# Mutations in a minibinder against catenin alpha-2

Target, catenin alpha-2: MDVFKDQWEKQVRVLTEAVDDITSVDDFLSVSENHILEDVNKCVIALQEGDVDTLDRTAGAIRGRAARVIHIINAEMENYEAGVYTEKVLEATKLLSETGNHGY

Starting minibinder: MKKEIKKLSKEIIFQLFEDLPDLKKIFKKFRKLVKAFRNGDDDDEEDLEEAIKDLKKDLKDVDEDFEDVYPKIRKLIKLLRKAKKKKQ

Predicted complex (target, then binder):
């Protein structure tokens, strides 16, 4: 009984860790977009002013944040793919059970 | 050097402003995908798989764009540091 609860809580924890720095998908995307926009604007201003330190800092921030956003979105889509695959396996398993695999 | 700095700066700015709309488009597609998955309104598993495949392609393209612009910014930083030393 507690084994299923523990496995469910572990799956929830894994998903939450993928999105845990945010409250929801919408919040995660909004915060990420705003931060990337801010860093791009700062980077453009630094380009115009020749501010090398700000260029270095904002370039790293843009790349790191974009890579993190892409990683998190891919991880979430892998959960969607797993759900589709699991449904297909369950359906196939039910068909095998219904046809009566009596050939022991 | 000054011409190269100006040319590279314009290239970086242009590329960053092309990447932003692409990222916004990806976020819009992803919001739709999340809604479809959570609501179970997707009557066709092929439509969900197609949307995931399409979004993965868009993500790969945007990832490549950011990977491409970063070395350009690093090169510009190097050129700007050289130009600063020469003016001493």
């Amino acid at each position: 009984m507690d084994v299923f609860k523990d496995q469910w809580e572990k799956q929830v924890r894994v998903l939450t860790e993928a999105v845990d720095d945010i409250t929801s998908v919408d919040d995660f995307l909004s915060v990420s977009e705003n931060h990337i926009l801010e860093d791009v604007n700062k980077c453009v201003i630094a380009l115009q002013e020749g501010d090398v330190d700000t260029l270095d800092r904002t370039a790293g921030a843009i790349r790191g944040r974009a890579a993190r956003v892409i990683h998190i979105i891919n991880a979430e889509m892998e959960n969607y793919e797993a759900g589709v695959y699991t449904e297909k396996v369950l359906e196939a398993t039910k068909l095998l059970s219904e046809t009566g695999n009596h050939g022991y | 050097m000054k011409k190269e700095i100006k040319k590279l700066s314009k290239e970086i700015i242009f590329q960053l402003f092309e990447d932003l709309p692409d990222l916004k488009k990806i976020f819009k597609k992803f919001r739709k995908l999340v809604k479809a998955f959570r609501n179970g309104d997707d009557d066709d598993e092929e439509d969900l798989e197609e949307a995931i495949k399409d979004l993965k392609k868009d993500l790969k393209d945007v990832d490549e764009d950011f990977e491409d612009v970063y070395p350009k910014i690093r090169k510009l930083i190097k050129l700007l540091r050289k130009a600063k030393k020469k003016k001493q």

All structures and effects below came from computational prediction rather than measurement, and real binding may differ.

## 1. F30M/I52L/F66M/L76F

Binder F30 lay against target V25, L29, I73, E76 and M77. I52 met the target's M77 and Y80, F66 its I62 and A66, and L76 its L47.

The variant ranked far worse than the starting design and was dropped. It could not be placed reliably on the target. All four positions stayed hydrophobic, so side-chain shape probably mattered.

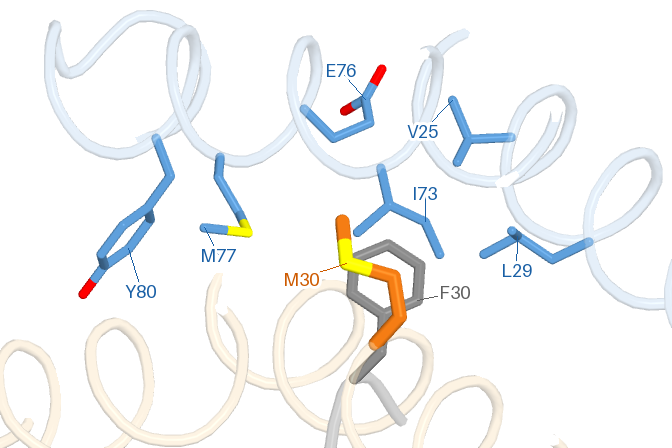
F30M near target V25, L29, I73 and M77, with the old side chain gray, the new one orange and target residues blue. In every panel, a dashed line is a polar contact in that particular model; the text goes by what most predictions agree on, which may be fewer bonds.

## 2. K24E/R31M/Y70W/R74K

Binder K24 touched target E33, and Y70 lay on target A59 and R63. Binder R31 and R74 formed salt bridges with target D26 and D56, respectively.

Together the mutations were computed to be strongly unfavorable, and the starting design stayed. No dependable binding mode emerged. Losing positive charge opposite an acidic patch may have contributed.

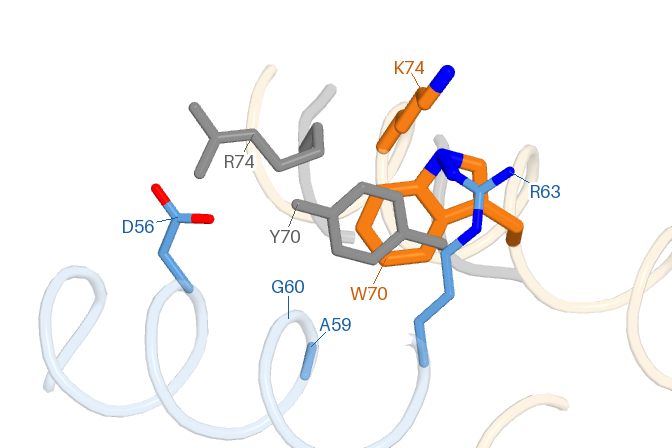
Y70W and R74K with target D56, A59, G60 and R63.

## 3. F37Y

F37, late in the binder's first helix, rested against target Y80.

Predicted affinity increased, making this the best design so far. Tyrosine kept the Y80 contact, and its hydroxyl may suit a partly exposed edge. Distant binder K84 gained a hydrogen bond to the target's G50 backbone, but the local contacts offered no clear explanation.

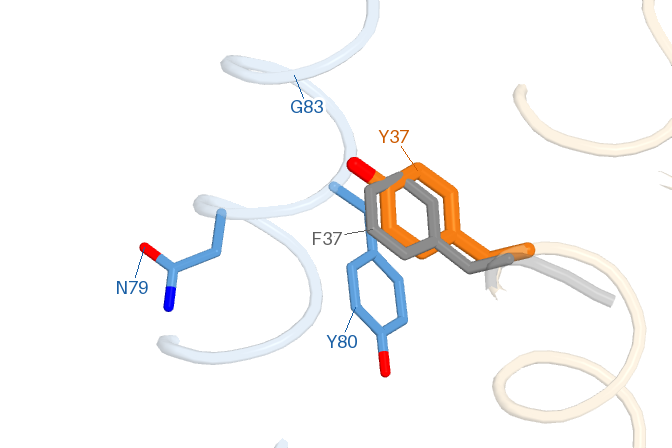
F37Y beside target N79, Y80 and G83.

## 4. S9V

Early in the same helix, binder S9 only grazed target L47.

Valine was predicted to weaken binding and was not kept. It made fuller contact with L47, but binder L76 lost its own contact there, and K84 lost its hydrogen bond. The branched side chain may have displaced existing packing.

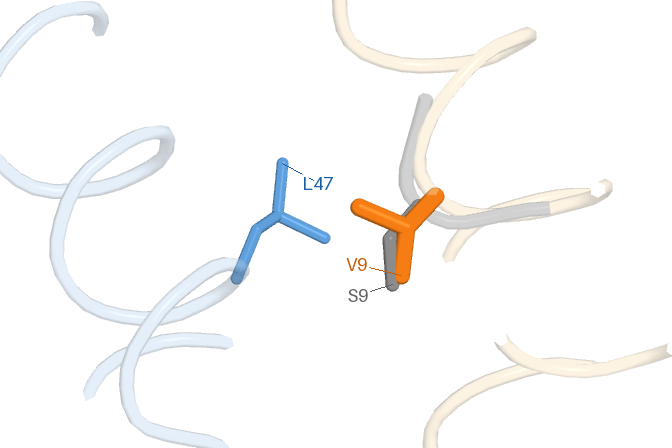
S9V next to target L47.

## 5. F27L/D63N

Binder F27 reached across target L29, E33, V69 and I73, while D63, in the second helix, touched target I70.

This pair was predicted to be very harmful and was discarded. Asparagine still touched I70, but leucine fell short of V69 and I73. That lost hydrophobic reach was a plausible cause, although neither mutation was tried alone.

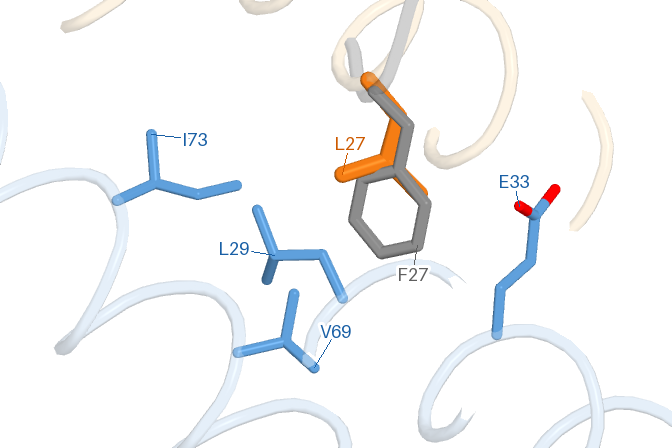
F27L with target L29, E33, V69 and I73.

## 6. F27I

The same binder phenylalanine, spanning target L29, E33, V69 and I73, was changed on its own.

The variant ranked worse, so F37Y alone remained the best design so far. Isoleucine reached V69 but not I73, and binder E67 lost its salt bridge to target R63. In this setting, the larger ring apparently filled the site better.

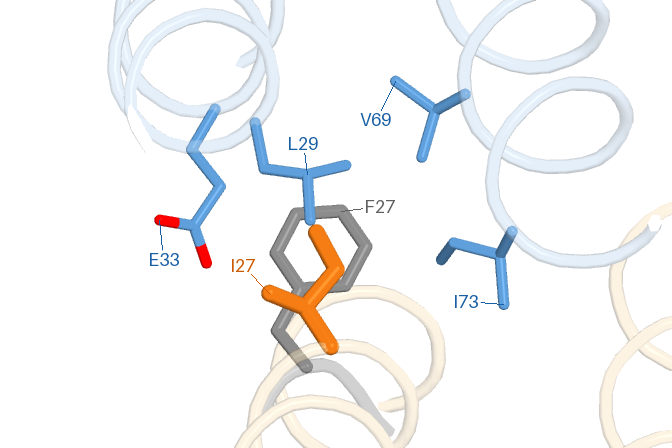
F27I with target L29, E33, V69 and I73.

## 7. L48V/K56L

In the binder's second helix, L48 brushed target V84, and K56 formed a salt bridge with target E81.

Predicted affinity decreased sharply, and both mutations were left behind. The model found no trustworthy arrangement of the complex. Leucine cannot pair with a carboxylate, so the missing salt bridge was a likely contributor.

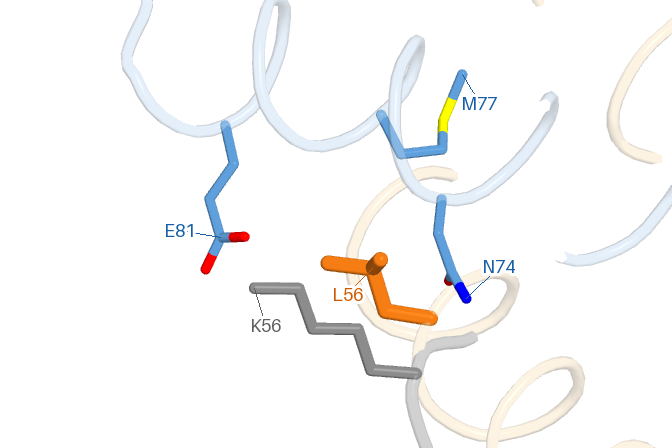
K56L near target N74, M77 and E81.

## 8. E45P/R74M

Binder E45, at the start of the second helix, had no lasting contact with the target. Binder R74 paired with target D56.

The combination was computed to be favorable and was carried forward. Proline lightly touched target V84 and K88, and methionine skimmed target D56 and A59, so the salt bridge was evidently dispensable. Proline is often tolerated in a helix's first turn and may have steadied it, though either mutation could have supplied the gain.

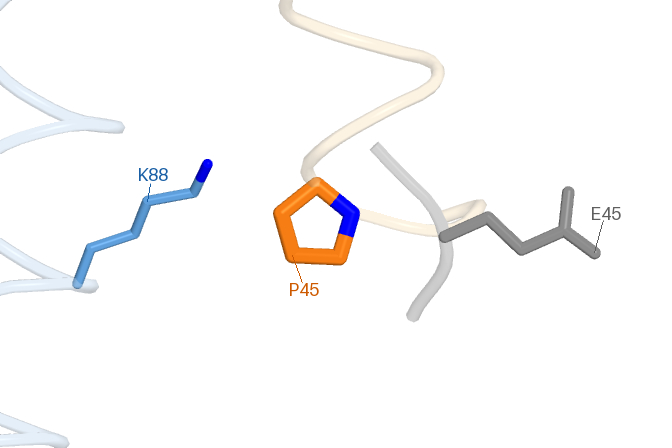
E45P near target K88, with the old binder superimposed on the new pose.

## 9. I26V/L59A

Binder I26 made no consistent target contact, whereas L59 lay against target I70 and I73.

The two smaller side chains were predicted to strengthen binding, and both were retained. Valine just reached target I70 and I73, alanine kept I70, and binder L55 now met target I73. Removing bulk may have let the helices settle more comfortably against this hydrophobic ridge.

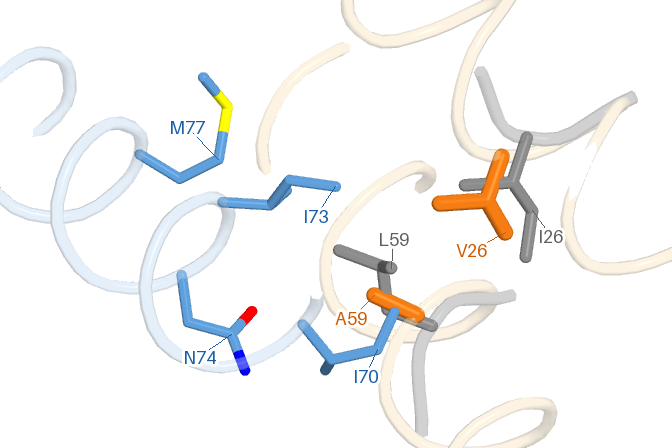
L59A and I26V with target I70, I73, N74 and M77.

## 10. I13V/F27I/G40M/E49L

Binder I13 touched target V44 and L47, and F27 now covered target L29, S32, E33, V69 and I73. G40, in the binder's loop, had no regular partner, and E49 formed a salt bridge with target K88.

This variant ranked better and became the best design so far. Valine kept only V44, and isoleucine kept L29, E33 and V69. Methionine reached target V84 and E87, while leucine met target V84 and Y85. This new nonpolar packing may have outweighed the cost of F27I, which had been unfavorable alone; the altered surroundings may also have suited isoleucine better.

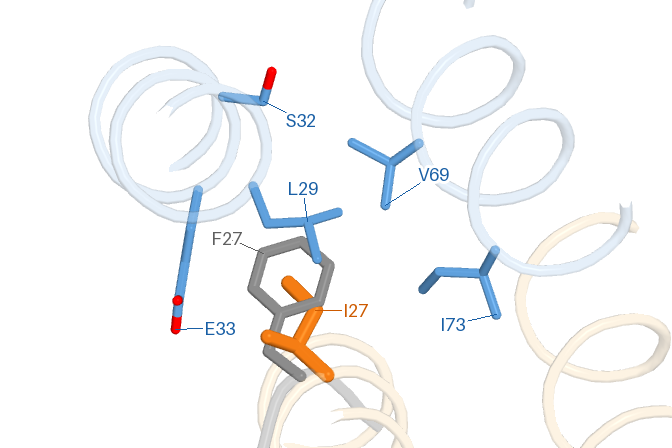
F27I with target L29, S32, E33, V69 and I73.

## 11. I12Y/M40I

Binder I12 sat against target L47, and M40 lay on target V84 and E87 at the opposite end of the interface.

Binding was predicted to weaken greatly, and the variant was set aside. The binder shifted: tyrosine found no stable partner, isoleucine moved to target M77 and Y80, and first-helix contacts with target V40 and V44 were lost. A bulky ring or a shorter, branched loop residue could each have upset the alignment.

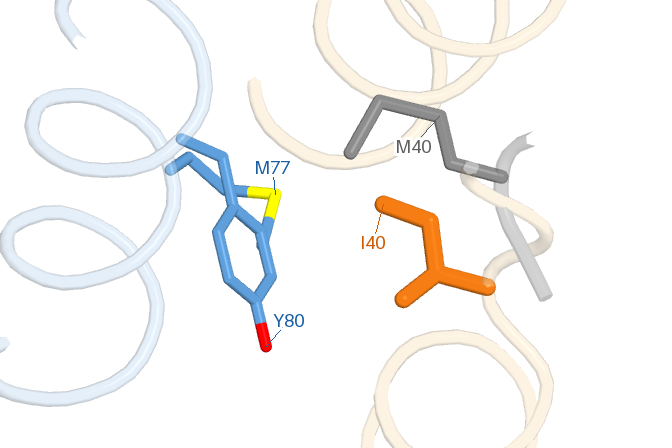
M40I near target M77 and Y80, with the old binder superimposed on the new pose.

## 12. L55I/E67I/M74F/L80A

Along the binder's second helix, L55 met target M77, and E67 paired with target R63. M74 skimmed target D56 and A59, and L80 covered target G50 and V52.

The set was computed to be highly unfavorable and was not adopted. I55 kept its contact, but binder I67 and F74 engaged nothing consistently, and A80 scarcely reached target V52. Losing both a salt bridge and terminal packing probably loosened this helix.

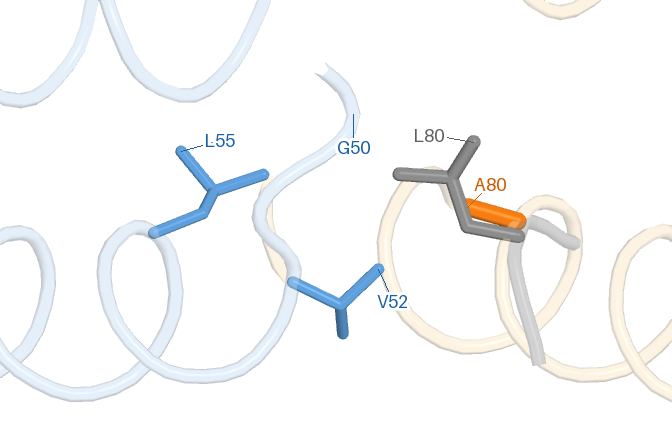
L80A with target G50, V52 and L55.

## 13. R31L

Binder R31 formed a salt bridge with target D26 and a hydrogen bond with target S30.

Predicted affinity decreased, so arginine stayed. Leucine still touched D26 but could make neither polar interaction. This single mutation suggested that the site rewards charge and hydrogen bonding over simple contact.

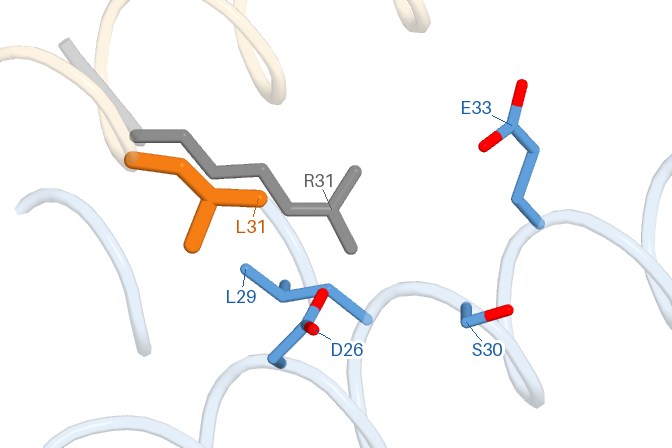
R31L with target D26, L29, S30 and E33.

## 14. D63S

Binder D63 lay beside target I70 without a salt bridge.

Serine was predicted to be harmless but no improvement, and it was not carried forward. It preserved the I70 contact, suggesting that the negative charge contributed little. This also made F27L the likelier source of trouble in variant 5.

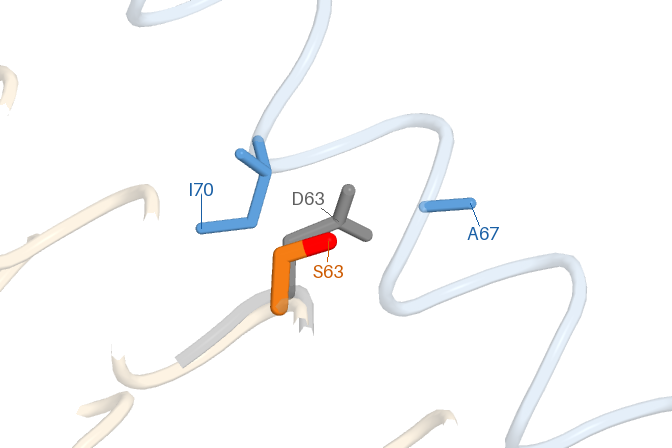
D63S near target A67 and I70.

## 15. I12N/R31Q

Binder I12 contacted target L47, while R31 bonded to target D26 and S30.

The variant ranked far worse and was rejected. Asparagine disengaged from L47, and neighboring binder V13 lost target V44. Glutamine hydrogen-bonded to D26 but supplied no charge. A lost hydrophobic contact and a lost ion pair may both have counted.

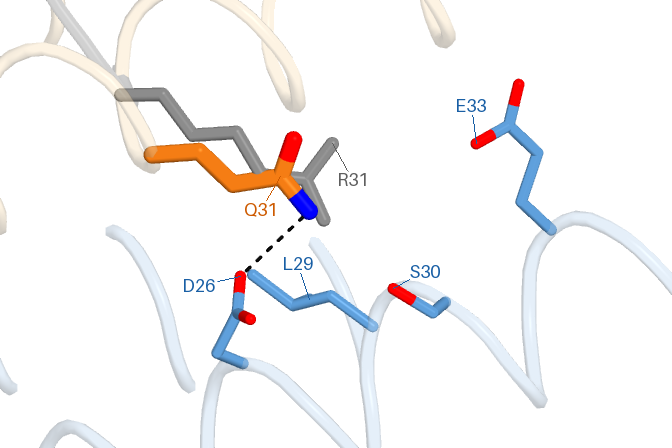
R31Q with target D26, L29, S30 and E33.

## 16. F17A/K25T/D44S/K84R

Binder F17 rested on target V44, and K84 grazed target G50 and V52. Binder K25 and D44 had no persistent target partners.

Predicted affinity was essentially unchanged, and the best design so far stood. Alanine gave up the V44 contact, threonine and serine stayed unengaged, and arginine hydrogen-bonded to the G50 backbone. Either the F17 ring mattered little or the other changes offset its loss.

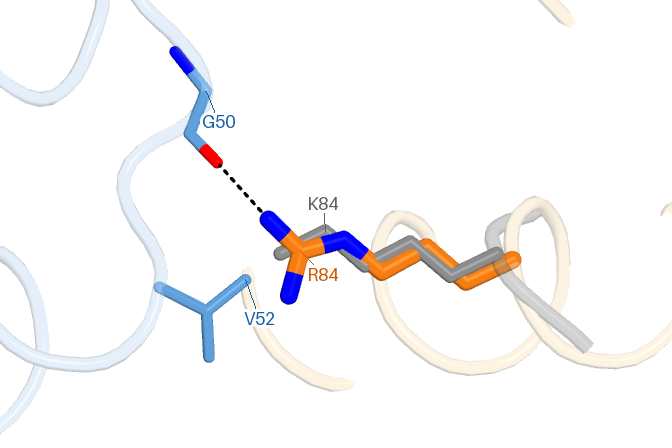
K84R beside target G50 and V52.

## 17. K24F

Binder K24 lay along target E33 without forming a salt bridge.

Phenylalanine ranked about the same and was not retained. It also lay against E33, while binder R31 gained a salt bridge to that residue. Position 24 apparently did not need a positive charge.

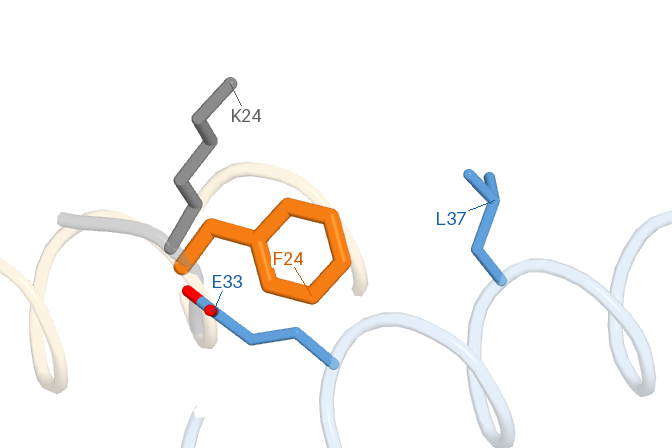
K24F with target E33 and L37.

## 18. F17R/Y37D

Binder F17 touched target V44, and Y37 by now spread over target Y80, G83 and V84.

These mutations were predicted to be severely harmful and were dropped. Arginine hardly reached V44, aspartate kept only Y80, and binder M40 lost target V84 and E87. Since F17A had been tolerated in variant 16, Y37D was the stronger suspect, though arginine beside a hydrophobic surface could also have been costly.

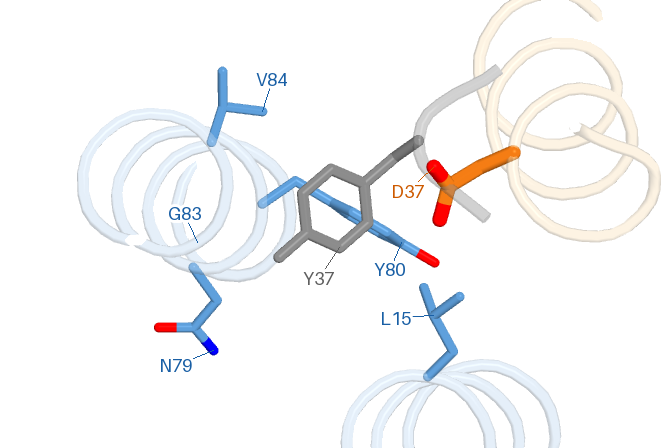
Y37D with target Y80, G83 and V84.

## The final design and the target's preferences

Variant 10 was the best overall. It carried I13V/I26V/F27I/F37Y/G40M/E45P/E49L/L59A/R74M and ranked far better than the start, with a confidently predicted interface.

Final sequence: MKKEIKKLSKEIVFQLFEDLPDLKKVIKKFRKLVKAYRNMDDDDPEDLLEAIKDLKKDAKDVDEDFEDVYPKIMKLIKLLRKAKKKKQ

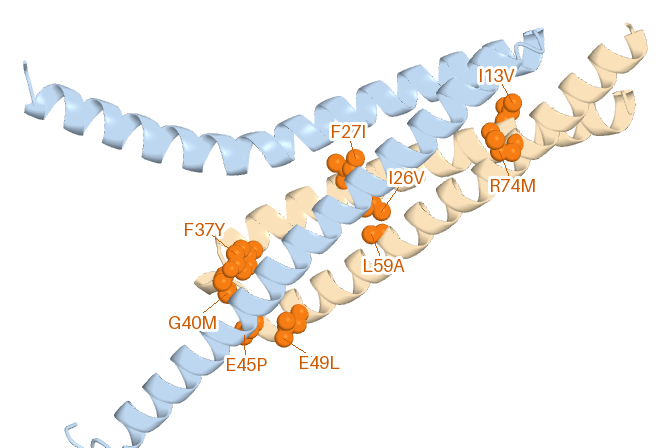
The final complex, with the target pale blue, the binder pale orange and side chains that differ from the start as orange spheres.

The predictions favored a long hydrophobic face on two helices. At one end, binder I12, L76 and L80 covered target L47 and V52. Binder L16 and L20 met target V40, and F30, I52 and F66 lay along the target surface from I62 to Y80. At the other end, the preferred design placed an aromatic Y37 against target Y80 and nonpolar M40 and L49 around target V84. Small residues at binder positions 26 and 59 were favored together opposite target I70 and I73.

Among polar contacts, the clearest computed preference was for arginine at binder position 31, facing target D26 and S30. Binder K56 and E67, paired with target E81 and R63, also appeared worth keeping, although they were changed only alongside other positions. Binder positions 24 and 63 tolerated substitution.

The predictions argued against removing the charge at binder position 31, crowding target L47 from position 9, or shrinking F27 without other changes. They also disfavored variants that put asparagine or tyrosine at binder position 12, or charged residues at 17 and 37 together.